# Editing an antibody against a sigma factor domain

The starting design is an antibody Fv that sits against a mostly helical surface of an Odoribacteraceae protein, the RNA polymerase sigma factor 70 region 4 type 2 domain-containing protein.

Target sequence: MVREDIYQELYLAITELPEDCREIFWLYFQGKNNKEIAEILSLPEKDVRACKREAIYRLKSRLGGLFFWLQIMRIV

Starting design: VH: EVQLVESGGGLVQPGGSLRLSCAASGFTSRRQPFHWVRQAPGKGLEWVAYISPKSGRTSYADSVKGRFTISADTSKNTAYLQMNSLRAEDTAVYYCARSGEVTTTYGGRTTTSYRYYWGQGTLVTVSS VL: DIQMTQSPSSLSASVGDRVTITCRASQSIFYFLAWYQQKPGKAPKLLIYSAIRLASGVPSRFSGSRSGTDFTLTISSLQPEDFATYYCQQHLIRRLTFGQGTKVEIK

This is the structural model for those sequences.
């Protein structure tokens, strides 16, 4: 799998996230941890964790084995 | 089947108030955010306000902060925009927009994605 | 804020022409971009969602593409009903922002 294809599939997959989770993942891709995201967005940290959990579930469903490669490369 | 219907527009004098409504139907969830977007005559689209019925969080464009208040009633699947201290510059068609689920099929796989649905708009005219 | 720079602001074209409209985002928005068509007195009509996906009921002559932060709407063979104003929209963050619009006029 070419690295560019991996990023494209990831970026398309995140468009399937609920609207409320988009900013959380935007900050996550900037390297922010759950506490930092919660502070920036003025959200309970539990809501940040719930969105990330939902996002991981959706990414695994779409990407399958490709999701494993993304974790190894620390993209997700 | 998915529908957004705005209402409450009209003619009002500067300094006056109006309340807009946006009734939603046919969405798979009542907890998805609402947006208000306006378009002045002959101009482009300008985002106005956001509310998440799930979290209660709101956001406003700088041009309307302190004058406009967005709210939602989840039981009625309806959003509102209270507009106070109206100015001539607020004259526009006001659209309600909301993301909704769309099912996409790829090579026999079915997935859920999101797109924005729009109402037909309600005209607000602020004039003496 | 995420600014969307749309070009051109207007263009003149003939029926049958290939038309290309571009939007550039001020920062990465991944695929969180939509294209709309708007005719006078009407609400915006969705053409493309997720930057590349054709909305239901939209003719296949419309297509969208992404290269980094540059997004393109292409009409492969312009039809009489395609004379309208087109807008791009980012929706990565809640403060939605739109391109300035491109008016496509008959030559």

H: and L: mark the antibody's heavy and light chains, each numbered sequentially; unprefixed residues belong to the target. All structures and binding changes here are computed, and none is confirmed by measurement.

The heavy chain surrounds the acidic E19 and D20 with hydrogen bonds. The light chain covers Y11, L12, I14 and W26 with greasy side chains and also holds R22 and E23. Each mutant is compared with the template, the best design so far.

## L:F30L

Problem: What does a smaller hydrophobic residue do in CDR-L1?

Solution: L:F30L is predicted to bind about equally well. Phenylalanine rests on Y11, I14 and F29, whereas leucine meets Y11, I14 and W26, apparently an even trade. The template stays.

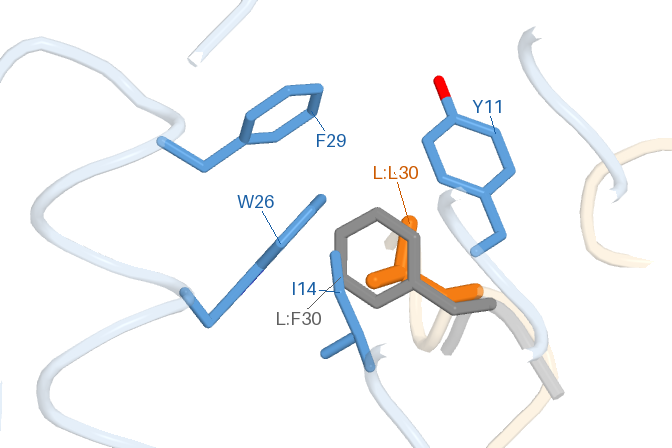
L:F30L near Y11, I14, W26 and F29, with the old side chain gray, the new one orange and target residues blue. The close-ups each come from a single predicted structure, whose polar contacts are dashed; the text follows the consensus of the predictions, so the two can differ.

## H:Y114F

Problem: Does this CDR-H3 tyrosine need its hydroxyl?

Solution: H:Y114F leaves predicted binding essentially unchanged and is not kept. Either ring lies against E16, L17 and P18, so the ring seems to do the work.

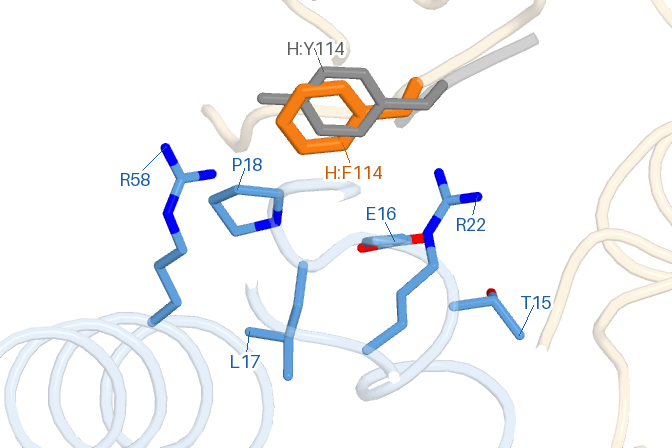
H:Y114F with E16, L17 and P18.

## H:S52K

Problem: What follows from a positive charge at this CDR-H2 position?

Solution: H:S52K is predicted to bind much as before. A salt bridge to D20 replaces serine's hydrogen bond, but the bonds from H:Y50 to D20 and L:S50 to T15 disappear, perhaps cancelling any gain. Serine stays.

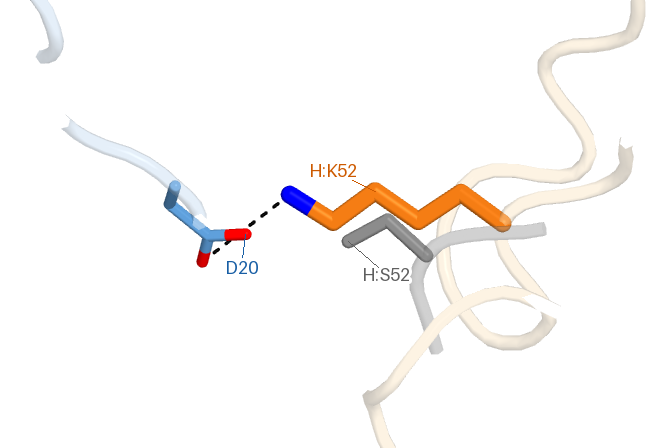
H:S52K beside D20.

## H:R31V

Problem: How does valine compare with arginine in CDR-H1?

Solution: Predicted binding hardly moves with H:R31V. Both residues only graze D20, so little seems to be at stake, although H:T111 loses its hydrogen bond to E16. The edit is dropped.

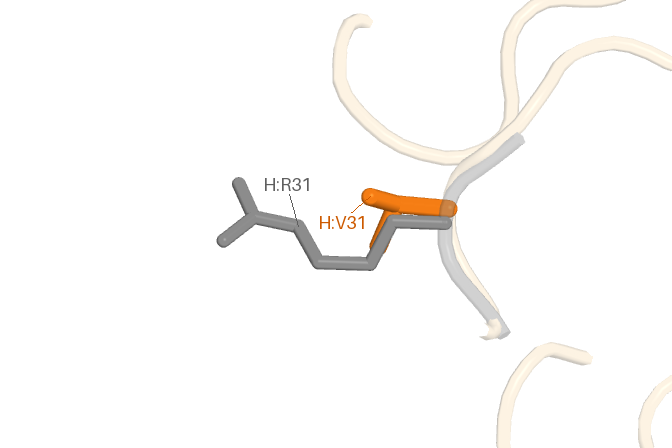
H:R31V, with no target residue close enough to draw.

## H:S55L

Problem: What happens when leucine replaces a small polar residue in CDR-H2?

Solution: H:S55L is predicted to bind better and becomes the template. Serine makes no lasting contact, while leucine reaches D20 and L43, probably burying unused surface. Nearby, salt bridges form from H:K54 to E54 and from H:R57 to E23. H:Y114 gains a hydrogen bond to R58 as H:T111 loses its bond to E16.

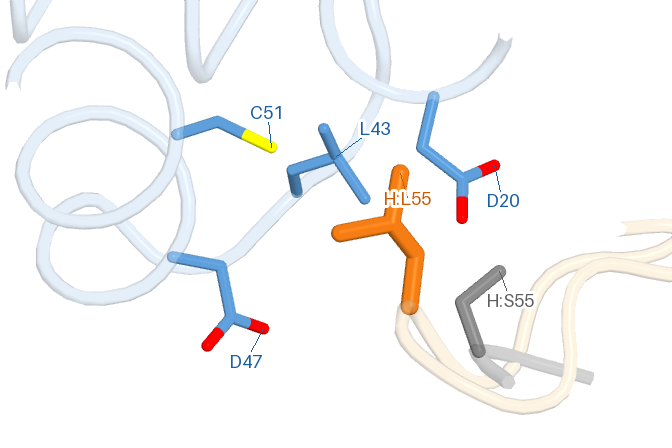
H:S55L among D20, L43, D47 and C51.

## L:R53Q

Problem: What is the effect of removing a charge from CDR-L2?

Solution: L:R53Q makes no clear difference to predicted binding. Arginine pairs with E16 but sits near the like-charged R62. Glutamine gives up both attraction and repulsion and hydrogen-bonds to Y11. The pose shifts, adding a salt bridge from H:R109 to E9 but loosening the light chain's cover of L12. Arginine stays.

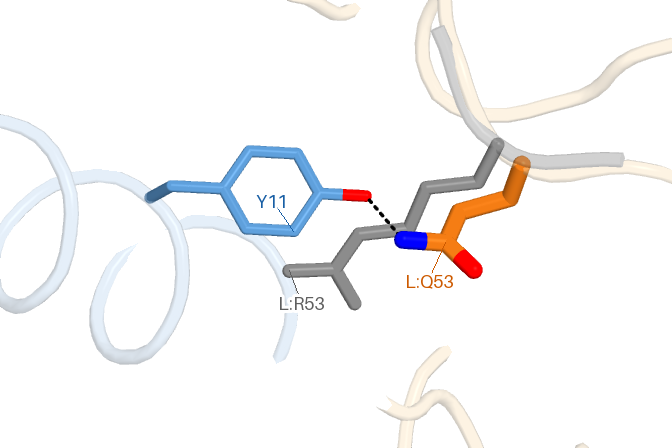
L:R53Q near Y11, with the old binder laid onto the new pose.

## H:S99L

Problem: How does leucine fare at the base of CDR-H3?

Solution: H:S99L is predicted to bind worse and is discarded. Serine hydrogen-bonds to E19; leucine can only press against it. H:Y116 also stops nestling against E19, and L:I52 leaves L12. Crowding a carboxylate while removing a polar partner is the likely cost.

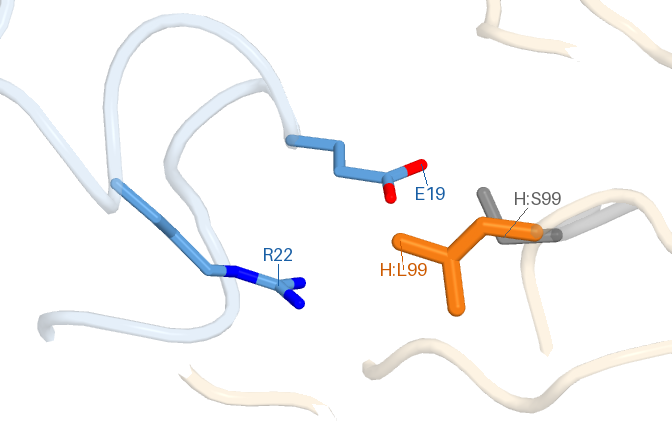
H:S99L near E19 and R22, with the old binder laid onto the new pose.

## L:H91Y

Problem: What does a larger ring do in CDR-L3?

Solution: The prediction for L:H91Y is better binding, and it joins H:S55L in the template. Histidine hydrogen-bonds to R22. Tyrosine bonds to R22 through its own backbone and also lies against it. A broad aromatic face plausibly suits arginine's long side chain and flat, charged tip.

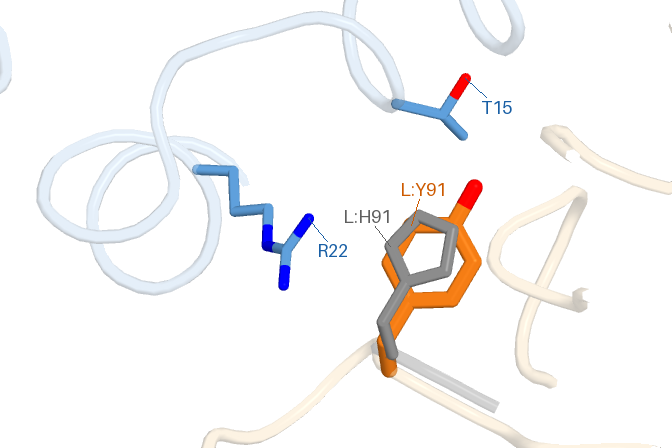
L:H91Y with T15 and R22.

## H:K54R

Problem: Does the choice of basic residue matter in CDR-H2?

Solution: H:K54R is predicted to bind about the same. Both side chains touch D20 and form a salt bridge with E54, so they appear interchangeable. Lysine stays.

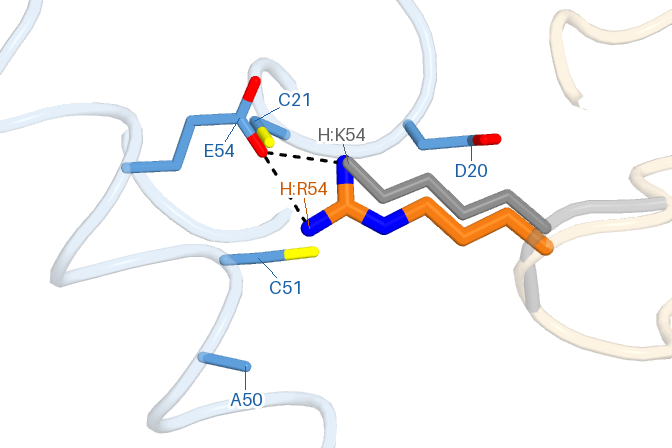
H:K54R near D20 and E54.

## L:F30L with H:S55L/L:H91Y

Problem: How does leucine at L:30 behave in the present template?

Solution: This time L:F30L is predicted to bind better, and it is carried forward. Here phenylalanine touches only Y11 and W26, and leucine adds I14. L:Y31 also settles against T15, while L:S50 loses its hydrogen bond there. The earlier phenylalanine already reached I14, which may explain why the same edit was neutral then.

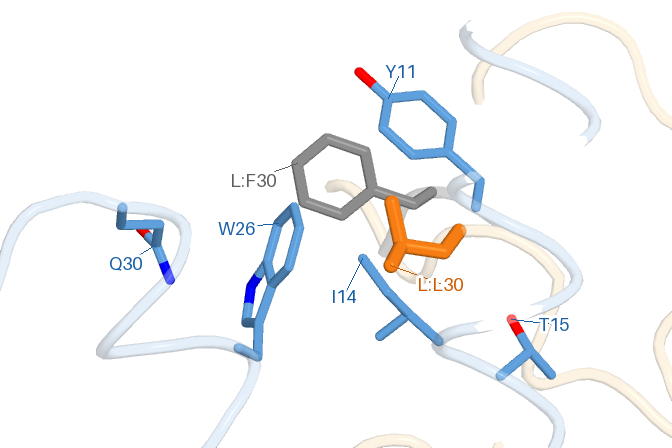
L:F30L among Y11, I14 and W26.

## L:Y31F

Problem: How much does this CDR-L1 hydroxyl contribute?

Solution: With L:Y31F, predicted binding holds steady. The hydrogen bond to Q8 goes, but the ring still covers Q8, Y11, L12 and T15, suggesting that coverage matters more. The template keeps tyrosine.

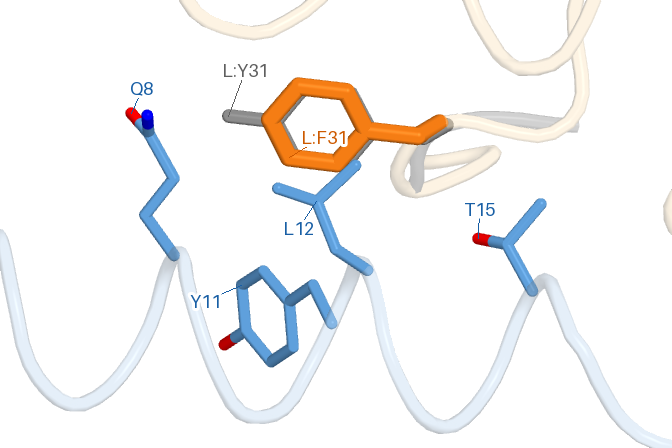
L:Y31F with Q8, Y11, L12 and T15.

## L:F32I

Problem: What comes of exchanging the neighbouring ring for a branched side chain?

Solution: L:F32I is predicted to bind comparably and is not adopted. Isoleucine keeps T15 and R22 but misses I14. H:Y116 loses its hydrogen bond to R22, while H:Y50 gains one to D20. The contacts do not clearly explain why the losses are tolerated.

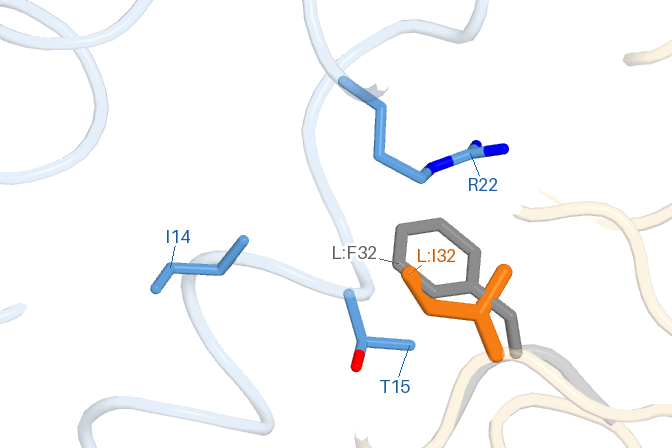
L:F32I near I14, T15 and R22.

## H:Y116N

Problem: What happens with a short polar residue here in CDR-H3?

Solution: H:Y116N is predicted to bind worse, so tyrosine stays. Tyrosine leans on E19 and hydrogen-bonds to both E19 and R22. Asparagine, probably too short, holds neither. L:L30 also slips from I14, and L:I93 from E23.

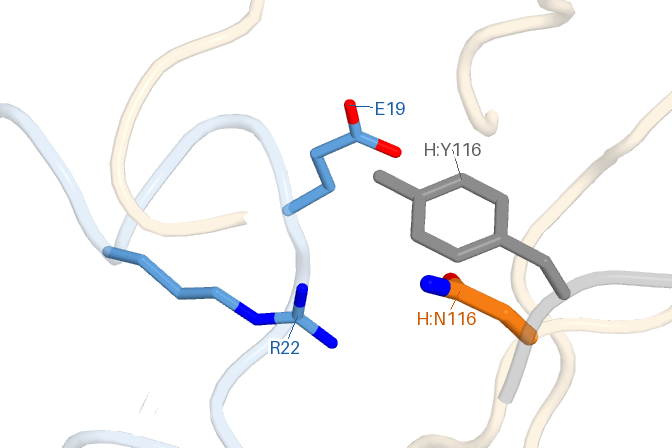
H:Y116N with E19 and R22.

## H:L55G

Problem: What does removing this CDR-H2 side chain do?

Solution: H:L55G is predicted to bind far worse and is set aside. Leucine, now against D20 and D47, gives way to a glycine with no lasting contact. H:P33, H:S52 and H:K54 all lose their contacts with D20, and new ones from H:Y106 to E16 and R62 do not compensate. Like serine, glycine leaves the surface uncovered, and its flexibility may also unsettle the loop.

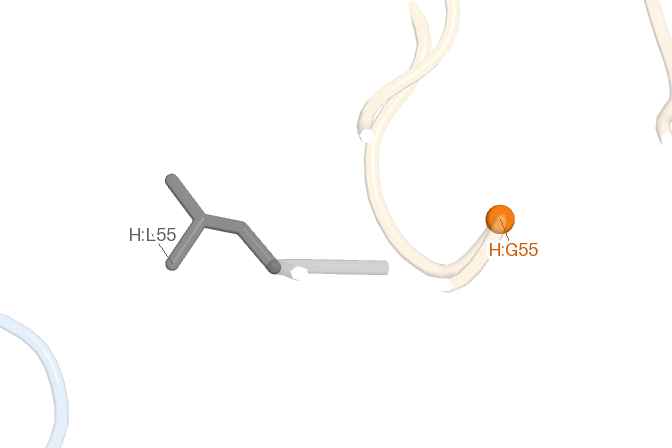
H:L55G, with the old binder laid onto the new pose and no target residue close enough to draw.

## H:Y116F

Problem: How does phenylalanine compare with tyrosine at H:116?

Solution: Worse binding is predicted for H:Y116F, and the template stands. Without the hydroxyl, the hydrogen bonds to E19 and R22 vanish and the ring only brushes E19. Together with the asparagine mutant, this suggests the position needs both reach and a polar tip.

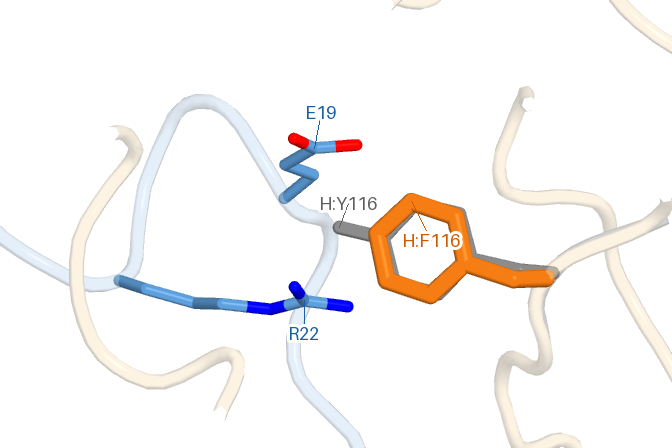
H:Y116F with E19 and R22.

## The resulting design

The best design carries H:S55L/L:F30L/L:H91Y and is predicted to bind far better than the start, with moderate confidence in its modelled interface.

Final design: VH: EVQLVESGGGLVQPGGSLRLSCAASGFTSRRQPFHWVRQAPGKGLEWVAYISPKLGRTSYADSVKGRFTISADTSKNTAYLQMNSLRAEDTAVYYCARSGEVTTTYGGRTTTSYRYYWGQGTLVTVSS VL: DIQMTQSPSSLSASVGDRVTITCRASQSILYFLAWYQQKPGKAPKLLIYSAIRLASGVPSRFSGSRSGTDFTLTISSLQPEDFATYYCQQYLIRRLTFGQGTKVEIK

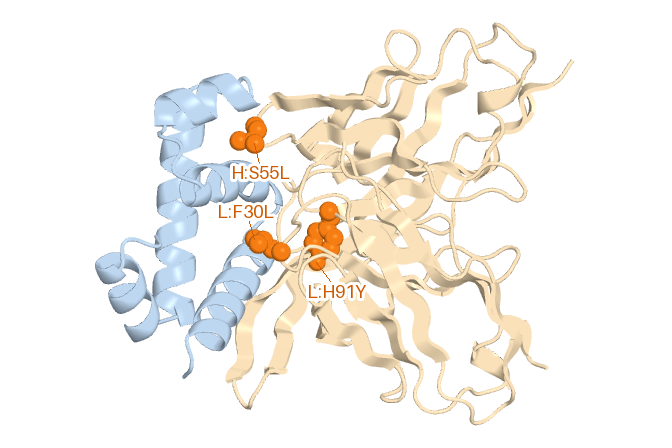
The whole final complex, with the target pale blue, the binder pale orange and side chains that differ from the start as orange spheres.

## What this target wants

The predictions favor polar partners around E19 and R22: tyrosine at H:116 to link them and serine rather than leucine at H:99, although that serine's hydrogen bond is not evident in the final model. H:H35 also bonds to E19, and tyrosine at L:91 covers R22.

Around D20, they favor leucine at H:55, supported by a hydrogen-bonding H:S52 and either lysine or arginine at H:54. H:R57 and L:R94 form salt bridges with E23, though neither is varied here.

The patch of Y11, I14 and W26 suits hydrophobic cover, with leucine at L:30 preferred once the other two edits are present. The rings at L:31 and H:114 appear to manage without their hydroxyls.

The changes predicted to weaken binding, and so the ones to avoid, are stripping the side chain from H:55, placing greasy bulk at H:99, and shortening H:116 or removing its hydroxyl.